# Point mutations in a minibinder against RsmD

The target is the 16S rRNA (guanine(966)-N(2))-methyltransferase RsmD from Bifidobacteriaceae.

Target sequence: MRVISGRFKGMALATPRQGTRPTTDRTKEAIFSHLDAWDVLDGARVLDLFAGTGALGIEALSRGARELVAVESSRPAAALITKTLGQLQRTKAWDADLRARVVVRRAEQFAAAGGAPFDVIFIDPPYAFDTETCDRLLADLATGGLAGERTVIMLERSARSDDPTPPAGWRITRSKDYGETAVHFIEAAGQD

Starting minibinder sequence: MSEAEKERIRLRIKQAAQELGRLPSDEDNEEYDAVWNAALEFLQENGPDFVEEWLALVEYYGR

The predicted pose of the binder on its target:
């Protein structure tokens, strides 16, 4: 799999281990076509909560994001993302003010600890991750402040999964099926 | 990269792998993950091409 567009276009990503389900190029293209239409990536602070190979977070950096935090609970997978980021940092395309880091941690623990808000949050959990747990993760992101007033959350699930239930003050702004996957975009409801 | 710099990186990653081998590797072990995250930060900045060598060392010292 390779970066589709932007400053790192064509750069190789690590090959996922046998038995994992990476985001397809079709799904990644659809997600980023949508985000580009919203003009939310330029200068963005991005969180990739189930980073895997880093495909989503690195694509966001390639397309104008300024900061990436890639959270991955698999220690070997996190190491391979680190290799990719270090290699990208040594290319001419790497801008000196870009920031990217990898954190070995479970996504639930990262969300519960909280912190400063991100502009874009990718949630691409394993398909066995149930909807109730996704709902709790969304609530923790809002309560802990990682999802702020202007945050766009992208949640990828099996197309056969129940729709998520965002916490109070948040809503699904768009849902779309791409064959066997469903992508939900979730934002604060704009309470004034 | 000089041969001396490569040897410094190899020593650093061997030390990290040995430290990990002395810790419980259970999921959510904070001390283990802190060592892991420090090693990842070092490798990202200093020697990304040594990541796979480090993973082999971690496997070796984890036996």
């Amino acid at each position: 799999m390779r970066v589709i567009s932007g400053r790192f276009k064509g750069m190789a990503l690590a090959t996922p281990r046998q038995g994992t389900r990476p985001t397809t190029d079709r799904t990644k293209e659809a997600i980023f076509s949508h985000l580009d239409a919203w003009d939310v990536l330029d200068g963005a602070r991005v969180l990739d909560l189930f980073a895997g190979t880093g495909a989503l977070g690195i694509e966001a950096l390639s397309r104008g994001a300024r900061e990436l935090v890639a959270v991955e609970s698999s220690r070997p997978a996190a190491a391979l993302i680190t290799k990719t980021l270090g290699q990208l940092q040594r290319t001419k395309a790497w801008d000196a003010d870009l920031r990217a880091r990898v954190v070995v941690r479970r996504a639930e623990q990262f969300a519960a600890a909280g912190g400063a808000p991100f502009d874009v949050i990718f949630i691409d959990p394993p398909y066995a991750f149930d909807t109730e747990t996704c709902d709790r993760l969304l609530a923790d992101l809002a309560t802990g402040g990682l999802a702020g007033e202007r945050t766009v959350i992208m949640l990828e699930r099996s197309a056969r999964s129940d729709d998520p239930t965002p916490p109070a003050g948040w809503r699904i702004t768009r849902s779309k099926d791409y064959g066997e996957t469903a992508v939900h975009f979730i934002e604060a409801a704009g309470q004034d | 990269m000089s041969e001396a710099e490569k040897e410094r990186i190899r020593l650093r990653i061997k030390q990290a792998a040995q430290e990990l081998g002395r810790l419980p590797s259970d999921e959510d072990n904070e001390e283990y993950d802190a060592v892991w995250n420090a090693a990842l930060e070092f490798l990202q900045e200093n020697g990304p091409d040594f990541v796979e060598e480090w993973l082999a060392l971690v496997e070796y010292y984890g036996r």

All structures and binding outcomes here are computational predictions, not measurements.

## E45L

E45, in the binder's second helix, hydrogen-bonds to target Q89. Assessed against the target, mutant E45L shows a predicted gain in affinity and becomes the parent, the design on which further mutations are made. L45 only grazes Q89, so the hydrogen bond seems dispensable, although the contacts do not explain the gain.

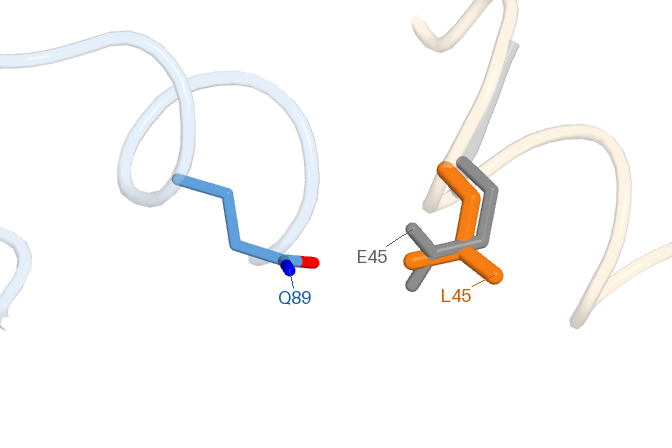
E45L beside target Q89, with the old side chain in gray, the new one in orange and the target in blue. In every panel, a dashed line is a polar contact in that particular model; the text goes by what most predictions agree on, which may be fewer bonds.

## L55W

L55, in the binder's third helix, rests against target A79. With L55W, the modelled complex appears less stable than the parent's, and leucine stays. The tryptophan lies against target P76 instead, suggesting that its large ring cannot settle where leucine fits beside A79.

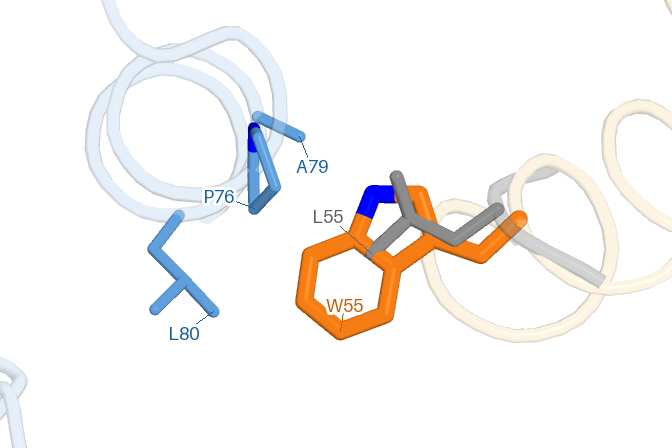
L55W with target P76, A79 and L80.

## D33P

D33, in binder helix 2, forms a salt bridge with target R75. The binder bearing D33P is predicted to fall far short of the parent. No reliable bound arrangement emerges. Proline removes the charge and lacks the amide hydrogen that a helix uses, so it may distort this part of the binding surface.

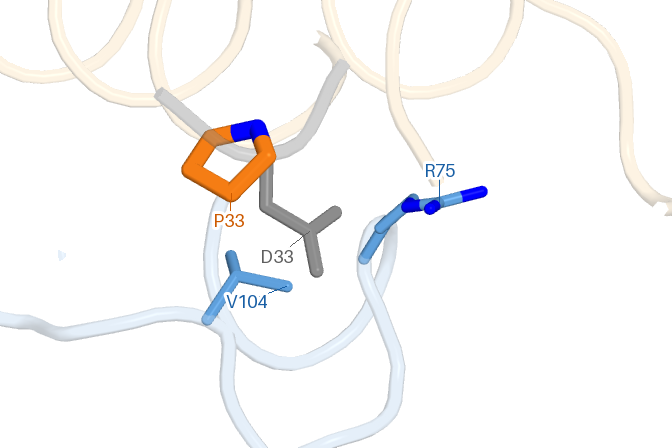
D33P overlaid on the parent's pose, with target R75 and V104.

## L43K

L43, also in binder helix 2, makes only glancing contact with target T82. Introducing L43K is expected to make binding much weaker. The mutant cannot be placed on the target with confidence. So slight an original contact does not account for this; the leucine may support the binder's own hydrophobic packing, where a charge would be costly.

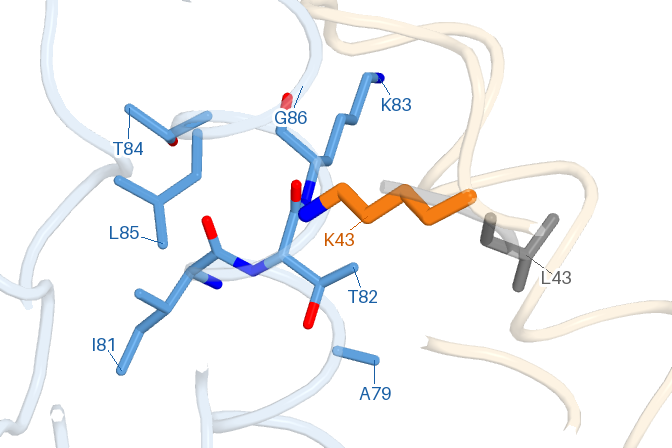
L43K overlaid on the parent's pose, with target T82 and neighbours including A79, K83 and L85.

## E27P

E27, in the binder loop preceding helix 2, forms a salt bridge with target R106 in the parent. Mutant E27P gives a gain in computed affinity and is carried forward alongside E45L. P27 just brushes target R75, and the salt bridge between binder D49 and target R90 also disappears. The contacts offer no reason for the gain, but proline may stiffen the loop in a shape suited to binding.

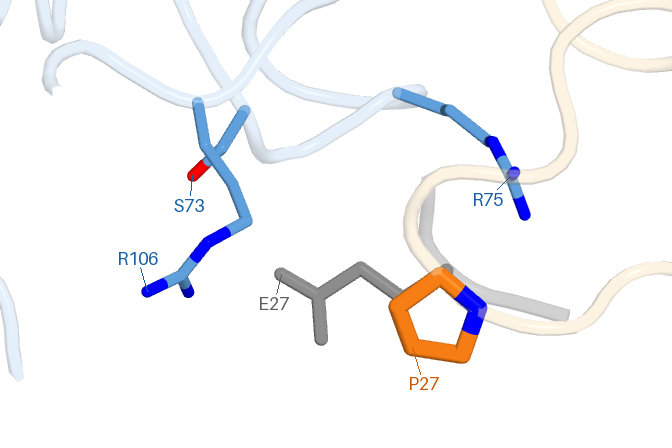
E27P with target S73, R75 and R106.

## L40Y

L40, in binder helix 2, sits against A78, A79 and T82 on a target helix. Carrying L40Y, the complex is predicted to be far less stable than the parent's. Its binding geometry becomes uncertain. These small target side chains probably let the helices approach closely, leaving room for leucine but not for a rigid, polar-tipped ring.

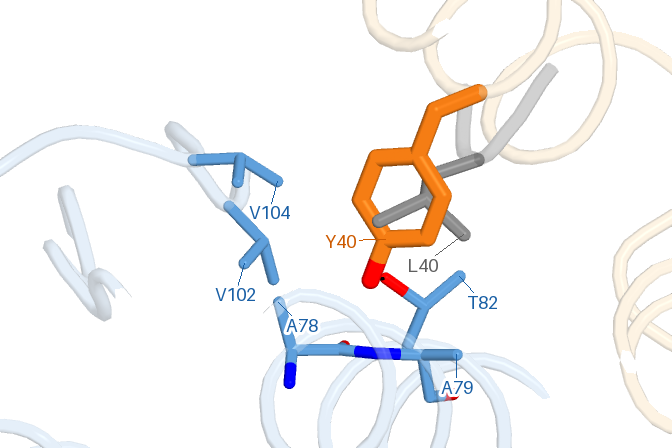
L40Y with target A78, A79, T82, V102 and V104.

## Q44M

Q44, in binder helix 2, lies against target T82 and L85 and hydrogen-bonds to target Q89 and the A100 backbone. In the prediction, the binder bearing Q44M underperforms the parent by a wide margin. Methionine keeps the packing against T82 and L85 but makes neither hydrogen bond, which points to the glutamine amide as the important feature.

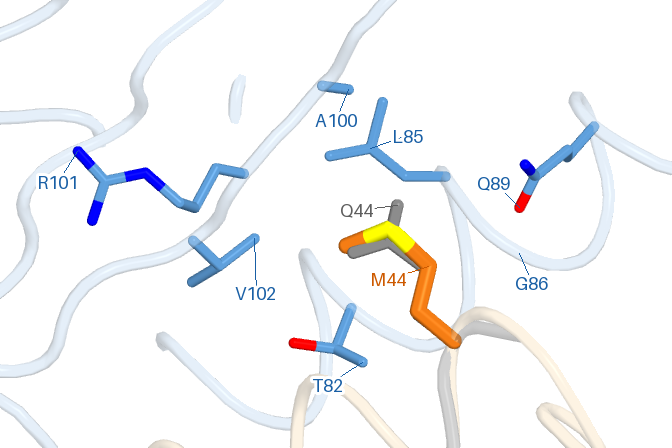
Q44M with target residues including T82, L85, Q89 and A100.

## Q44T

Q44T puts a short, hydroxyl-bearing side chain in place of the same glutamine, which reaches target Q89 and A100. The mutation is expected to weaken binding greatly. Threonine only skims target T82 and Q89, and is probably too short to replace the amide's bonds.

Elsewhere, binder D49 regains its salt bridge with target R90. However, binder D26 and N46 lose backbone hydrogen bonds to target R75 and R90, respectively, and binder P48 loses contact with target Q87.

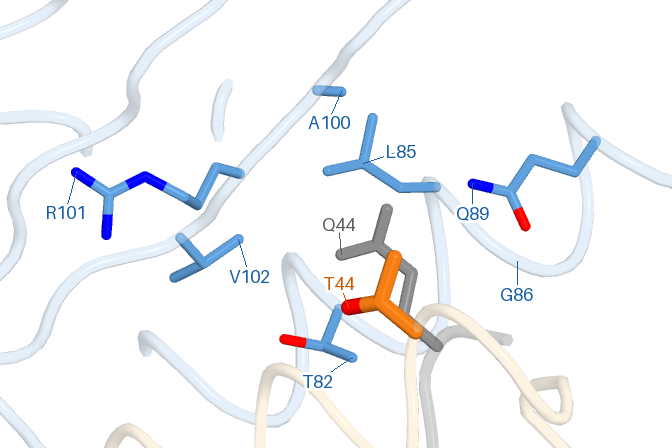
Q44T with target residues including T82, L85, Q89 and A100.

## Q44H

Q44H exchanges the amide that bonds to target Q89 and A100 for an imidazole ring. Evaluated against the target, this mutant shows a large loss in predicted affinity, and Q44 is retained. No dependable binding mode is found. Histidine can donate and accept hydrogen bonds, but the site seems to require glutamine's particular reach and geometry as well.

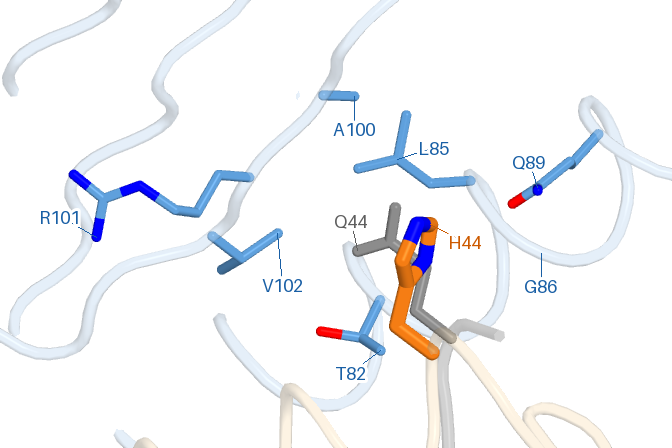
Q44H with target residues including T82, L85, Q89 and A100.

## Y32Q

Y32, in binder helix 2, leans on target R75. With Y32Q, the modelled complex appears about as stable as the parent's, and the mutation is not kept. Glutamine hydrogen-bonds to R75, while binder S25 and D26 lose their backbone bonds to that arginine and binder D28 no longer rests against target R106. The new bond may roughly offset these losses.

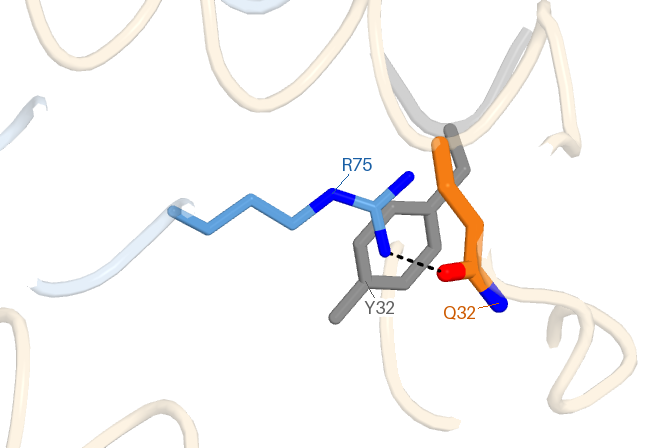
Y32Q with target R75.

## E52Q

E52, in binder helix 3, lies along target K83 and forms a salt bridge with it. The binder bearing E52Q is predicted to perform far worse than the parent. Q52 makes only marginal contact with target L80 and K83. Because glutamine is nearly the same size as glutamate, the missing negative charge is the likely cause.

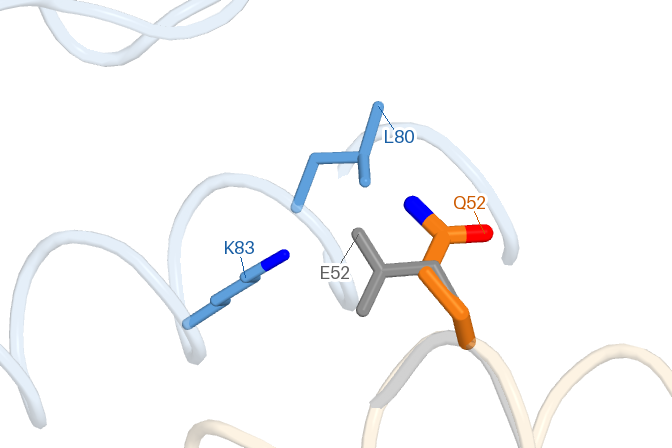
E52Q with target L80 and K83.

## D26W

Binder loop residue D26 hydrogen-bonds through its backbone to target R75. Adding D26W is expected to make binding much weaker. The backbone bond survives, but a hydrogen bond between binder D49 and target Q87 is lost. The local contacts leave the result unexplained, though the bulky indole might shift the loop or the binder's seating.

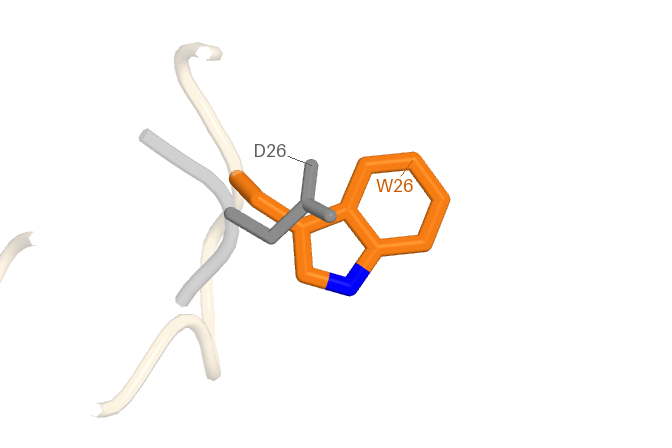
D26W, with no target residue near enough to be drawn.

## E52K

E52K reverses the charge of the binder glutamate that pairs with target K83. This mutant registers a loss in computed affinity, and E52 stays. The new lysine puts a positive charge close to K83. Loss of the salt bridge plausibly underlies both results at this position, although the contacts do not show why lysine costs less than neutral glutamine.

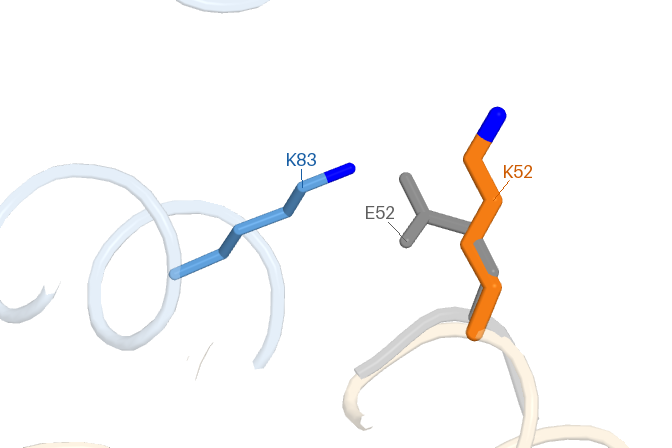
E52K with target K83.

## L40P

L40P replaces the binder leucine that covers target A78, A79 and T82. Carrying this mutation, the complex appears far less stable than the parent's in the prediction. The binder adopts no trustworthy position on the target. Proline, like tyrosine, probably fails to reproduce leucine's close fit, and it may also kink helix 2.

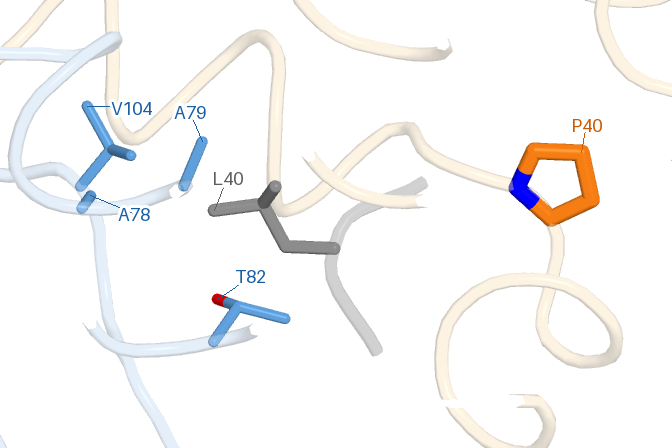
L40P overlaid on the parent's pose, with target A78, A79, T82 and V104.

## D26F

D26F places a phenyl ring at the binder loop position whose backbone bonds to target R75. The mutant is predicted to perform like the parent and is not carried forward. F26 keeps the backbone bond. The aspartate's charge thus seems unnecessary, and the penalty for tryptophan may reflect its particular size or shape, since a smaller aromatic ring is tolerated.

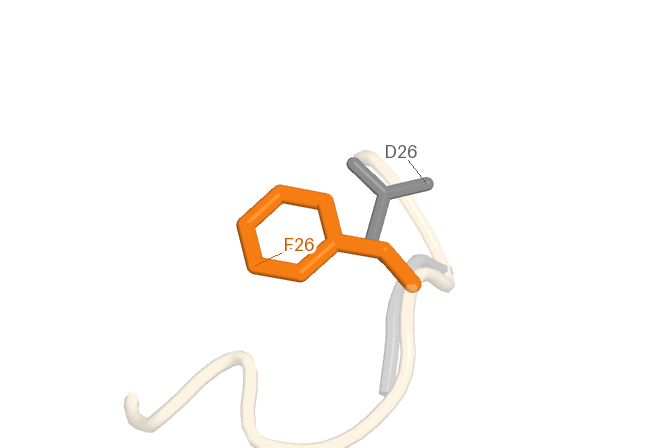
D26F, with no target residue near enough to be drawn.

## D28N

Binder loop residue D28 contacts target R106 and Q109 and forms a salt bridge with R106. Adding D28N is expected to leave binding essentially unchanged, so the parent stands. N28 still lies against R106, without the salt bridge or the Q109 contact. This charge pair probably contributes little, perhaps because water competes for both partners.

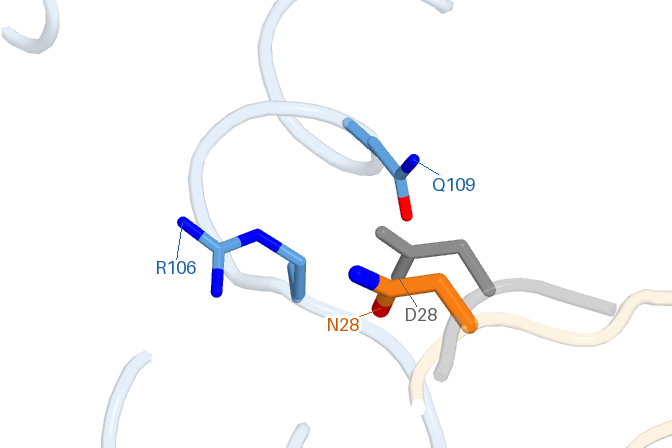
D28N with target R106 and Q109.

## D33N

D33N neutralizes the aspartate in binder helix 2 that forms a salt bridge with target R75. Assessed against the target, the mutant shows a predicted gain in affinity and is kept. N33 hydrogen-bonds to R75, and a neutral amide may hold the arginine at a lower cost in shed water. This suggests that the D33P penalty arises from proline's backbone effects or lack of a polar group, more than from the lost charge.

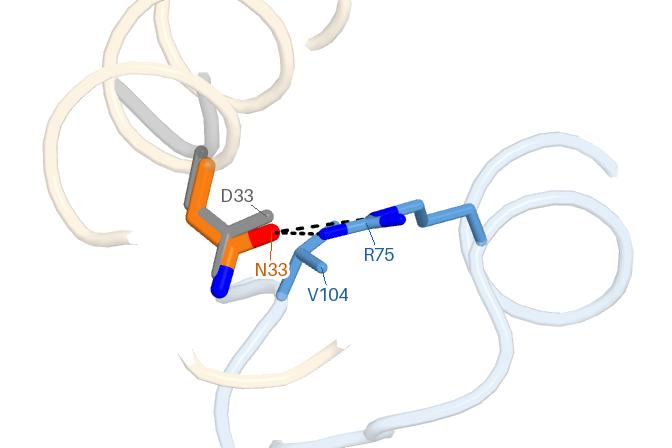
D33N with target R75 and V104.

## Final design

The best design combines E27P, D33N and E45L. Its predicted binding is far better than that of the starting minibinder, and its interface is modelled with confidence.

Final sequence: MSEAEKERIRLRIKQAAQELGRLPSDPDNEEYNAVWNAALEFLQLNGPDFVEEWLALVEYYGR

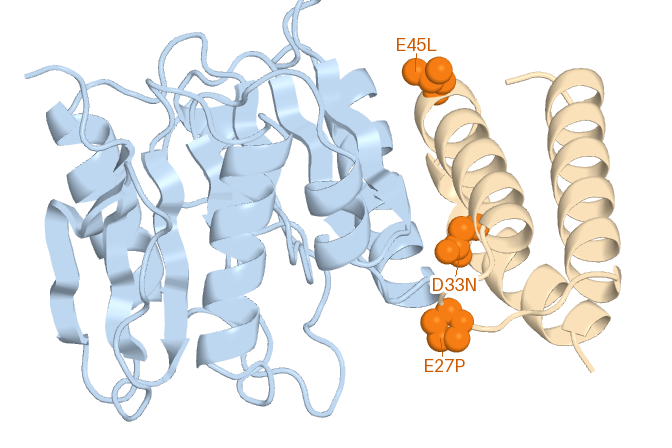
The final complex, with the target in pale blue, the binder in pale orange and the side chains of P27, N33 and L45 as orange spheres.

## What the predictions favor against RsmD

The predictions favor a binder whose second helix fits closely against a helix and a strand of the target. Leucine suits binder position 40, over target A78, A79 and T82. Glutamine suits position 44, where its amide reaches target Q89 and the A100 backbone; methionine, threonine and histidine are all poor substitutes. On helix 3, position 52 is best left negatively charged opposite target K83.

Other modelled contacts are untested by mutation. Binder W36 lies against target R75, A79 and V104, and binder N37 hydrogen-bonds to the V104 backbone. Binder P48 and V51 rest on the target helix around K83, and binder D49 pairs with target R90 in the final design.

Around target R75 and R106, complementary charge appears to matter less. Asparagine is favored at binder position 33 and proline at 27, while 26, 28 and 32 each tolerate at least one substitution. Leucine is likewise preferred to glutamate at binder position 45, near target Q89.

The changes to avoid in the binder, on these predictions, are proline at helical positions 33 and 40, tyrosine at 40, tryptophan at 26 or 55, lysine at 43, and loss of either the Q44 amide or the E52 charge.